# A minibinder for the exposed strand of acetolactate synthase

This site on acetolactate synthase from Desulfocapsaceae posed a mixed chemical problem. A strand edge offered backbone hydrogen bonds, the helices beside it presented nonpolar side chains, and polar groups lined the rim. A binder had to cover the greasy surface without stranding those polar groups. All structures and binding outcomes here were computed, not measured.

Target sequence: MEKTRQVDAIAVLELVVNNHPGVMSHICGLFSRRAYNVEGIICIPMQDGMTSKMWLQVNEENKLEQIIKQVKKLPDVLTIERHDGGHRVFERVGVLV

Starting minibinder, 91 residues: GSNLSREEKIKIFNEIMEELFEENGGDYKKYQELREKYEEESEEAAEELYKGIFVLFLFRSREEFEEALKQFSNPKSFLEFQRKIIERLLA

Folding the sequences together gives this model.
Amino acid sequence: MEKTRQVDAIAVLELVVNNHPGVMSHICGLFSRRAYNVEGIICIPMQDGMTSKMWLQVNEENKLEQIIKQVKKLPDVLTIERHDGGHRVFERVGVLV
Amino acid sequence: GSNLSREEKIKIFNEIMEELFEENGGDYKKYQELREKYEEESEEAAEELYKGIFVLFLFRSREEFEEALKQFSNPKSFLEFQRKIIERLLA
């Protein structure tokens, strides 16, 4: 896939979550119920053995901040940070496509 | 698309994963152990991956994301869908 000017329309949400069944389903369900597209998900286990770090690549739309507020309310979501303009983790994996 | 061979893609993929773990304090050894056990179809490894310990999805469309979400409620179907996405990346 060739580079585009999608960077300005892209945000990445960086989360730390508890390792509990269904946490990803709950997070993604908030997006799906609002017809809000998720373009990519990466999640890795942390050294503490109890949490994982998760990145969601999404597009920037008016609903995003409201969805973030709802994600913050989920008991297994410990932190969530928004990064506008993309994230290296997804750009590097994109080299393989 | 990519002009890389499958072998080159696997090497680069592994390098990206290792760097990602190192940069973020991730447990790369646990990931490798689960990946090996998952390839052996271990139910314990499937349950650990299902808990969100390791995931990589790159969706082609909103429809694919919504289809994947239907699979998230079942550990085996979740991992089978993930395997399909990763194999597509490496193809």

Each candidate carried replacements in the binder and was compared with the baseline, the best design up to that point.

## The first helix, the strand and their flanks

The first candidate was K9I+G26E. Binder K9 lay against target L96 and hydrogen-bonded to its backbone, while the G26 backbone bonded to target Q47. The variant was expected to fall far short of the baseline. It could not be placed reliably on the target, so neither replacement could be singled out.

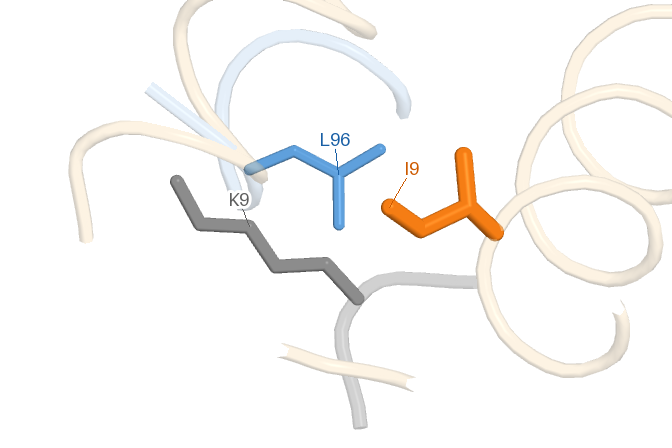
K9I near target L96, with the variant laid onto the earlier design's pose (old side chain gray, new one orange, target residues blue). Dashes in these pictures mark polar contacts in a single prediction; the text follows the consensus of the predictions, so the two can differ.

F21D removed a ring that rested on target I44 and P45. Predicted affinity held. The aspartate only grazed I44, suggesting that the ring was dispensable in this setting.

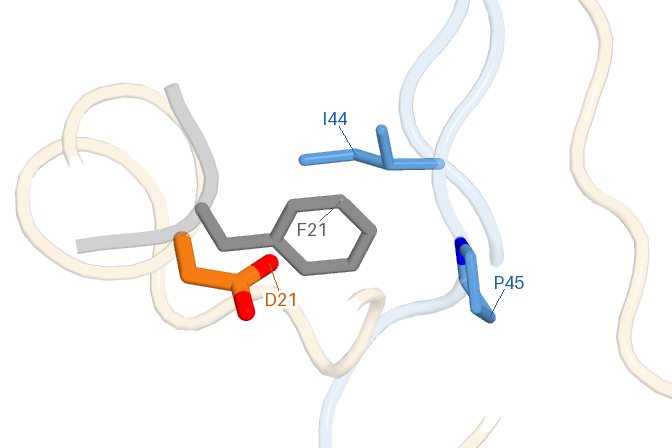
F21D beside target I44 and P45.

In F59M+R62A, the phenylalanine had covered target V38, E39 and I41, and the arginine had met N37 and bonded to the A35 backbone. The pair was predicted to be detrimental to binding. Methionine kept the ring's partners and the backbone bond to E39, whereas alanine hardly reached N37. Losing the arginine's hydrogen bond was a plausible cause, though it was not tested alone.

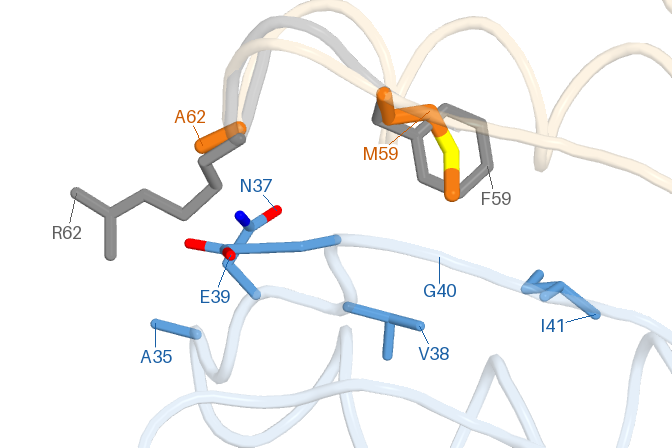
F59M+R62A with target A35, N37 to G40, and I41.

I12V+E19L+F72Y altered a contact with target L96, a salt bridge to R92, and a ring lying on M24, S25 and C28, respectively. Here modelled binding dropped steeply. Valine touched target R92, V95 and L96, leucine met R88 and V89, and tyrosine lost C28. The salt bridge was gone, as was binder K9's bond to L96, and any of these changes may have contributed.

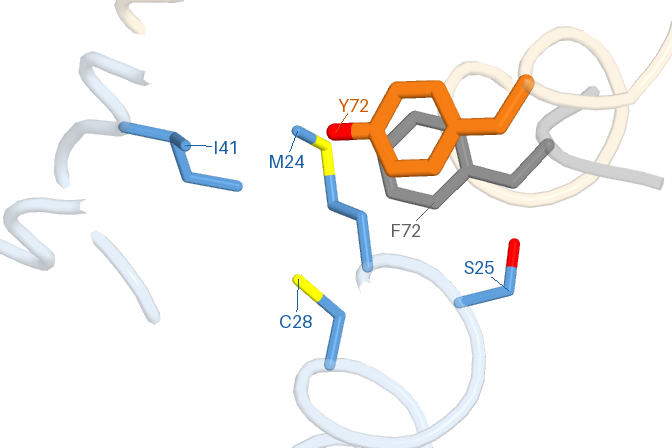
F72Y among target M24, S25, C28 and I41.

## The target's helices and the strand edge

L89M replaced a leucine touching target V93 and L96. It was expected to leave affinity intact. Methionine shifted to L96 and V97, apparently trading one nonpolar contact for another.

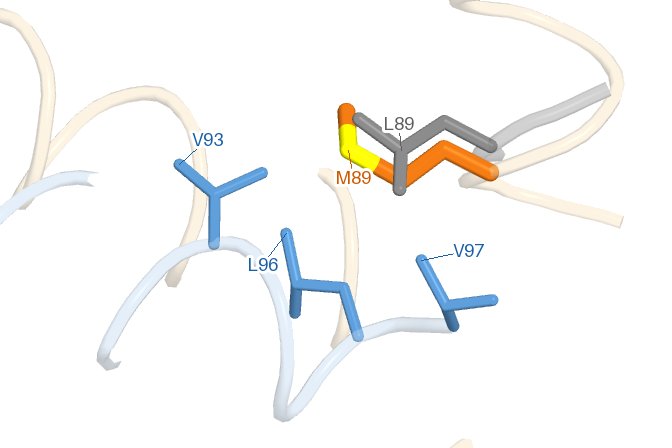
L89M near target V93, L96 and V97.

G1L+F72I changed a terminal glycine that brushed target V97 and the ring over M24, S25 and C28. The model expected binding to hold. Leucine reached target V95, while isoleucine kept M24 and made a backbone hydrogen bond to S25. Position 72 seemed not to require an aromatic ring, at least in this pairing.

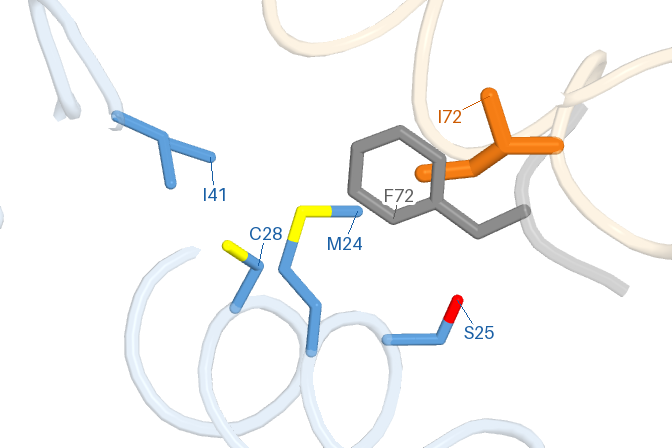
F72I among target M24, S25, C28 and I41.

G26A added a methyl group where the binder backbone bonded to target Q47. The variant was expected to equal the baseline. Alanine only skimmed target I44 to Q47, and binder D27 lost its backbone bond to P45, but new contacts with C43 and I44 may have compensated.

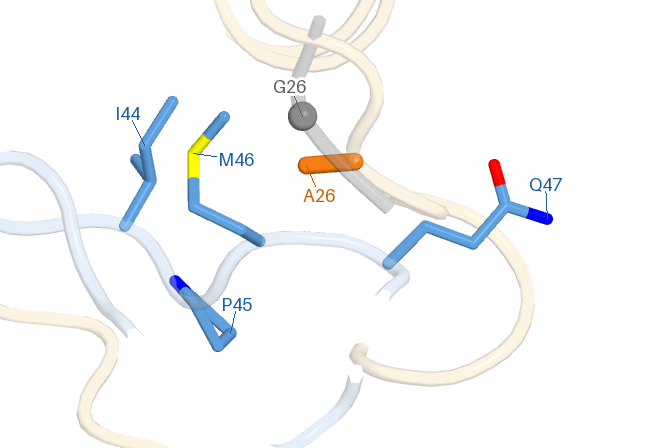
G26A alongside target I44, P45, M46 and Q47.

V55I+L56V fell in the binder's strand, where the valine touched target M24, I41 and C43 and the leucine touched I42. Computed affinity was essentially unchanged. Those contacts survived, along with the backbone bond to C43, as one might expect for branched nonpolar residues that suit a strand.

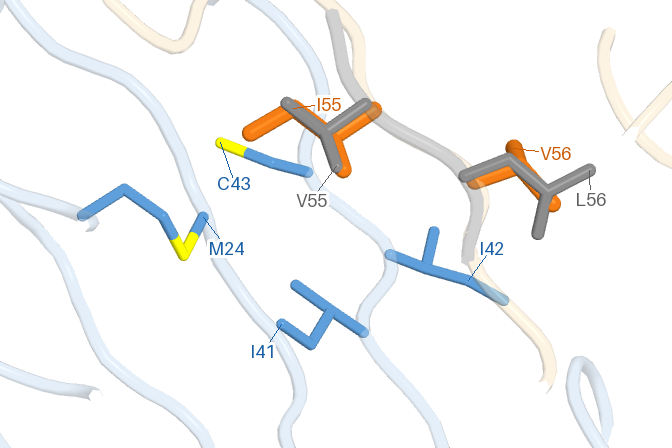
V55I+L56V against target M24, I41, I42 and C43.

L69Y enlarged a side chain resting on target C28. It was predicted to be neutral for binding. Tyrosine spread across target S25, C28, G29 and S32, but covering these small, partly polar residues apparently earned little.

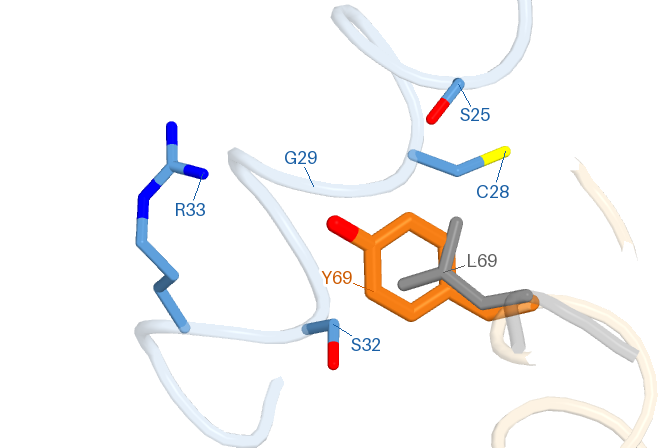
L69Y over target S25, C28, G29, S32 and R33.

K9R+Y50F+L69A involved residues that met target L96, P21 and C28, respectively. Together they kept modelled binding steady. Arginine preserved the lysine's hydrogen bond, phenylalanine kept P21 and added a backbone bond to target G22, and alanine merely brushed S32. With both tyrosine and alanine tolerated, position 69 looked permissive.

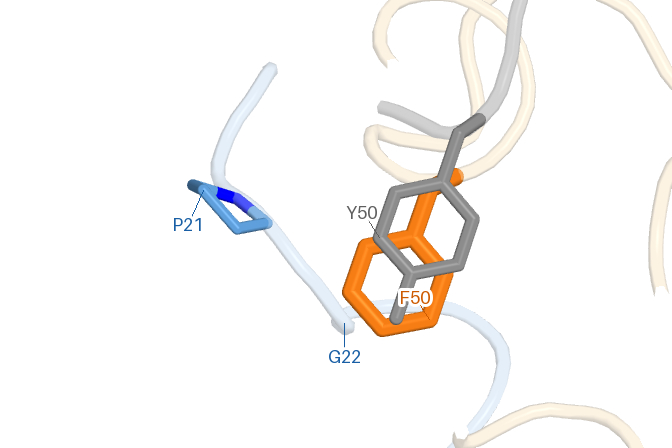
Y50F beside target P21 and G22.

E23Y+F59E removed a salt bridge to target R88 and the ring over V38, E39 and I41. The pair was expected to lower affinity severely. Tyrosine found no lasting partner, glutamate scarcely touched V38 and E39, and the backbone bonds to target E39 and A35 disappeared. An acid probably suited this nonpolar spot next to E39 poorly, although the lost salt bridge could also have mattered.

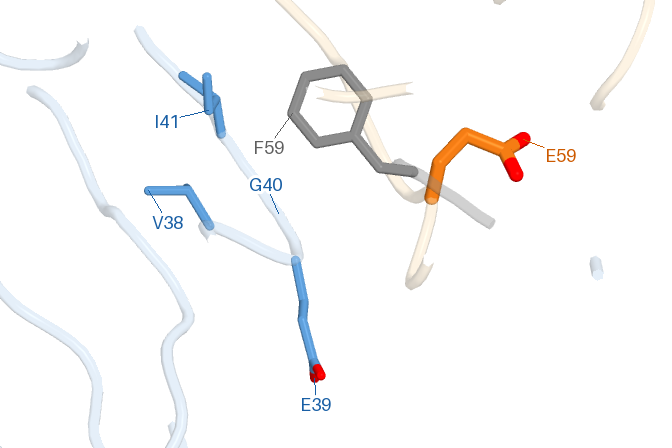
F59E near target V38, E39, G40 and I41.

## The surface around P45 and the L96 patch

I53G+F81M changed a loop isoleucine lying on target P45 and a phenylalanine with no lasting target contact. The model expected binding to rise, and this candidate became the baseline. Glycine only grazed target C43 to P45 and S52, and methionine stayed clear of the target. The contacts did not explain the gain; relief of loop strain or altered packing within the binder were both possible.

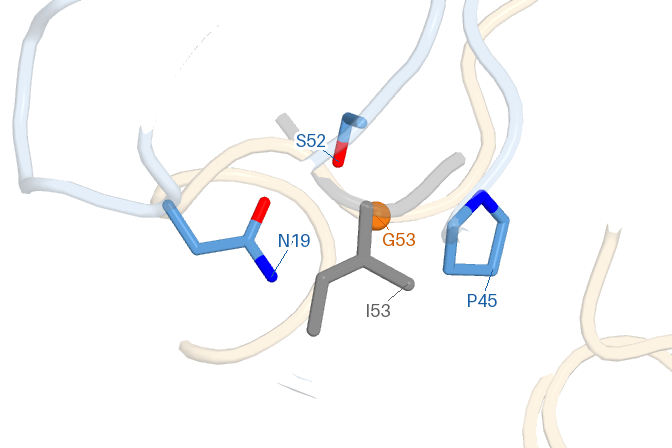
I53G near target N19, P45 and S52.

F13I shrank a side chain that leaned on target L96. The variant was expected to fall short of the new baseline. Isoleucine still touched L96, but binder L89 no longer did, so the larger ring may have organized the cluster around it.

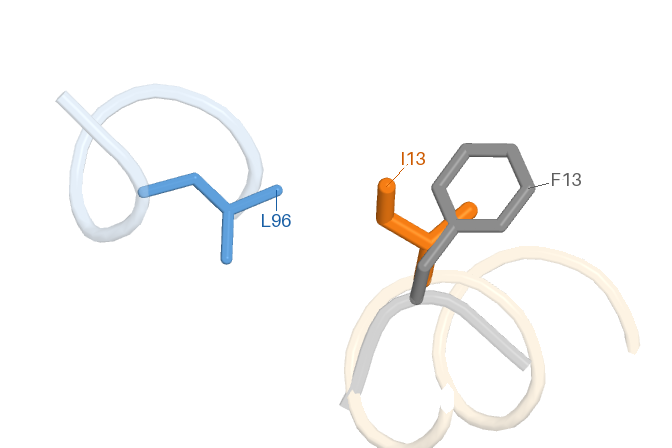
F13I beside target L96.

L58I rearranged a strand side chain touching target F90. Predicted affinity stayed level. Isoleucine kept F90, which suggested that either shape served, although contacts with target P21 and L96 were lost elsewhere.

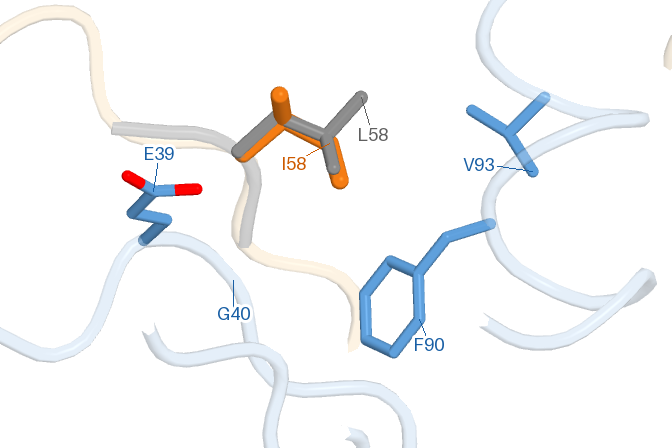
L58I with target E39, G40, F90 and V93.

G53N put a side chain back where glycine had skimmed target C43 to P45 and S52. It was predicted to be neutral for binding. Asparagine touched C43 and hydrogen-bonded to S52, while binder D27 lost its bond to target P45. Glycine was thus not uniquely suitable, perhaps because asparagine also accommodates unusual loop conformations.

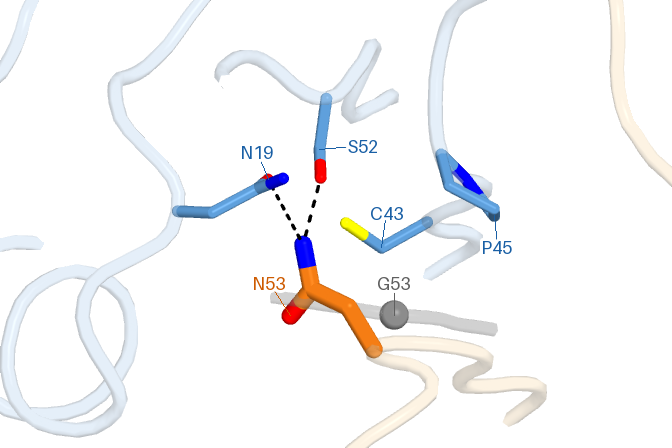
G53N among target N19, C43, P45 and S52.

N24L replaced an asparagine that hydrogen-bonded to target K53 and lay against K53 and W55. Here modelled binding rose, and the replacement was carried forward. Leucine nestled against target I44, M46 and K53, and its backbone bonded to Q47 in place of binder G25 and G26. Burying nonpolar surface probably repaid more than the amide's hydrogen bond had.

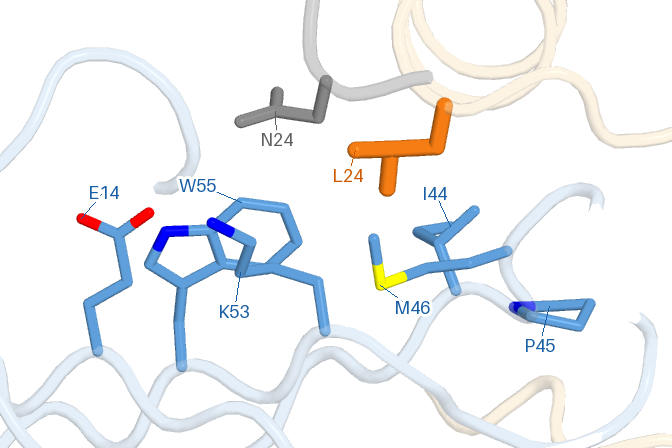
N24L among target I44, P45, M46, K53 and W55.

G1S+G52M+F57M changed a glycine brushing target V95 and V97, another brushing N19 and P45, and a ring on M24 and I41. The combination was expected to raise affinity and became the baseline. Serine stayed marginal, and M57 kept the backbone bond to I41 without the ring's packing. Binder M52 covered P45, and both its backbone and that of K51 bonded to target N19. These additions offered a plausible explanation, but no replacement was isolated.

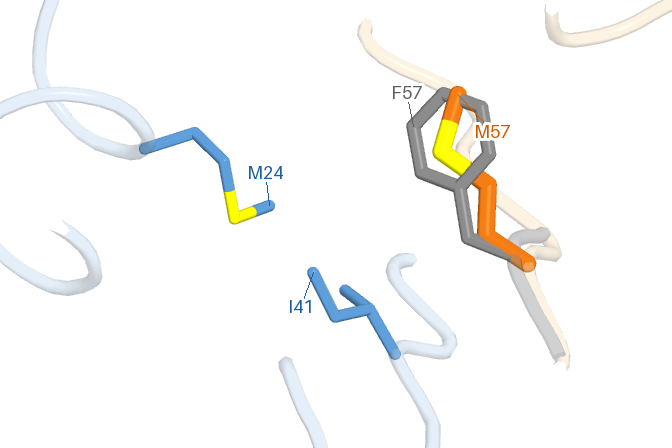
F57M beside target M24 and I41.

F21K put a positive charge in place of the ring on target I44 and P45. The model expected binding to fall sharply. Lysine made no stable target contact, binder L24 lost target M46 and Q47, and binder K51 lost its bond to target N19. Since aspartate had been tolerated earlier, losing the ring was an incomplete explanation. The positive charge may have been unwelcome, or the remodelled interface may have depended more on the ring.

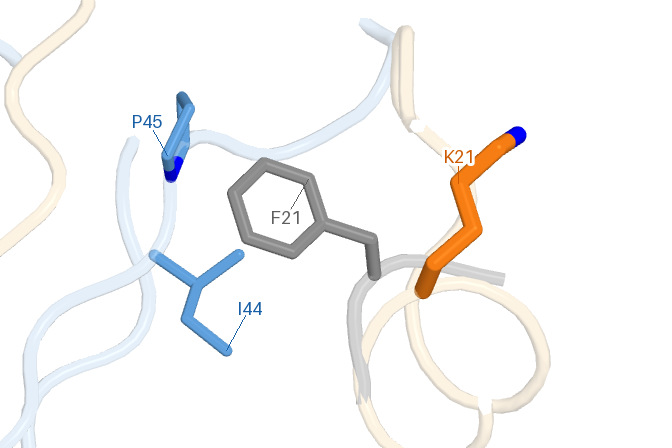
F21K beside target I44 and P45.

## What the target asked of a binder

The best design carried G1S+N24L+G52M+I53G+F57M+F81M. It had a confidently modelled interface and was predicted to bind far better than the start.

Final sequence: SSNLSREEKIKIFNEIMEELFEELGGDYKKYQELREKYEEESEEAAEELYKMGFVLMLFRSREEFEEALKQFSNPKSFLEMQRKIIERLLA

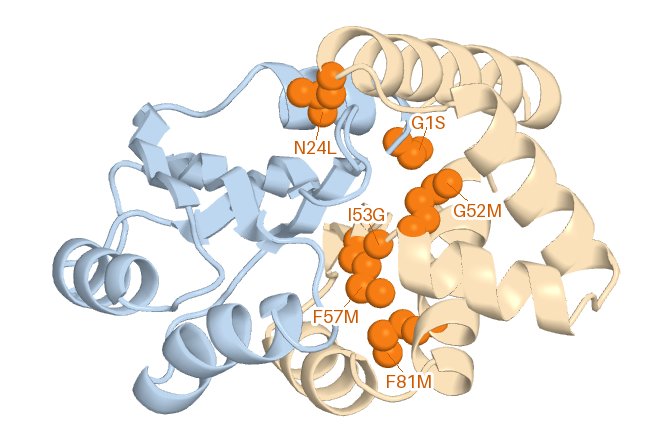
The final complex, with the target pale blue, the binder pale orange and side chains that differ from the start as orange spheres.

The predictions favored a binder strand whose positions 55, 57 and 59 paired through the backbone with target C43, I41 and E39, with nonpolar side chains from 55 to 59. Around target I44, P45 and M46, they favored leucine at binder position 24 and keeping F21, with methionine at 52 and glycine or asparagine at 53 as part of the successful combinations. Target L96 was best served by phenylalanine at 13, supported by nonpolar residues at 12 and 89 and a lysine or arginine at 9. Binder positions 69 and 72, over the target helix bearing C28, allowed more latitude.

The predictions argued against lysine at 21 and isoleucine at 13. Less certainly, because these changes came in groups, they disfavored an acid at 26 or 59, tyrosine at 72, and removing the polar contacts made by binder K9, E19, E23 and R62.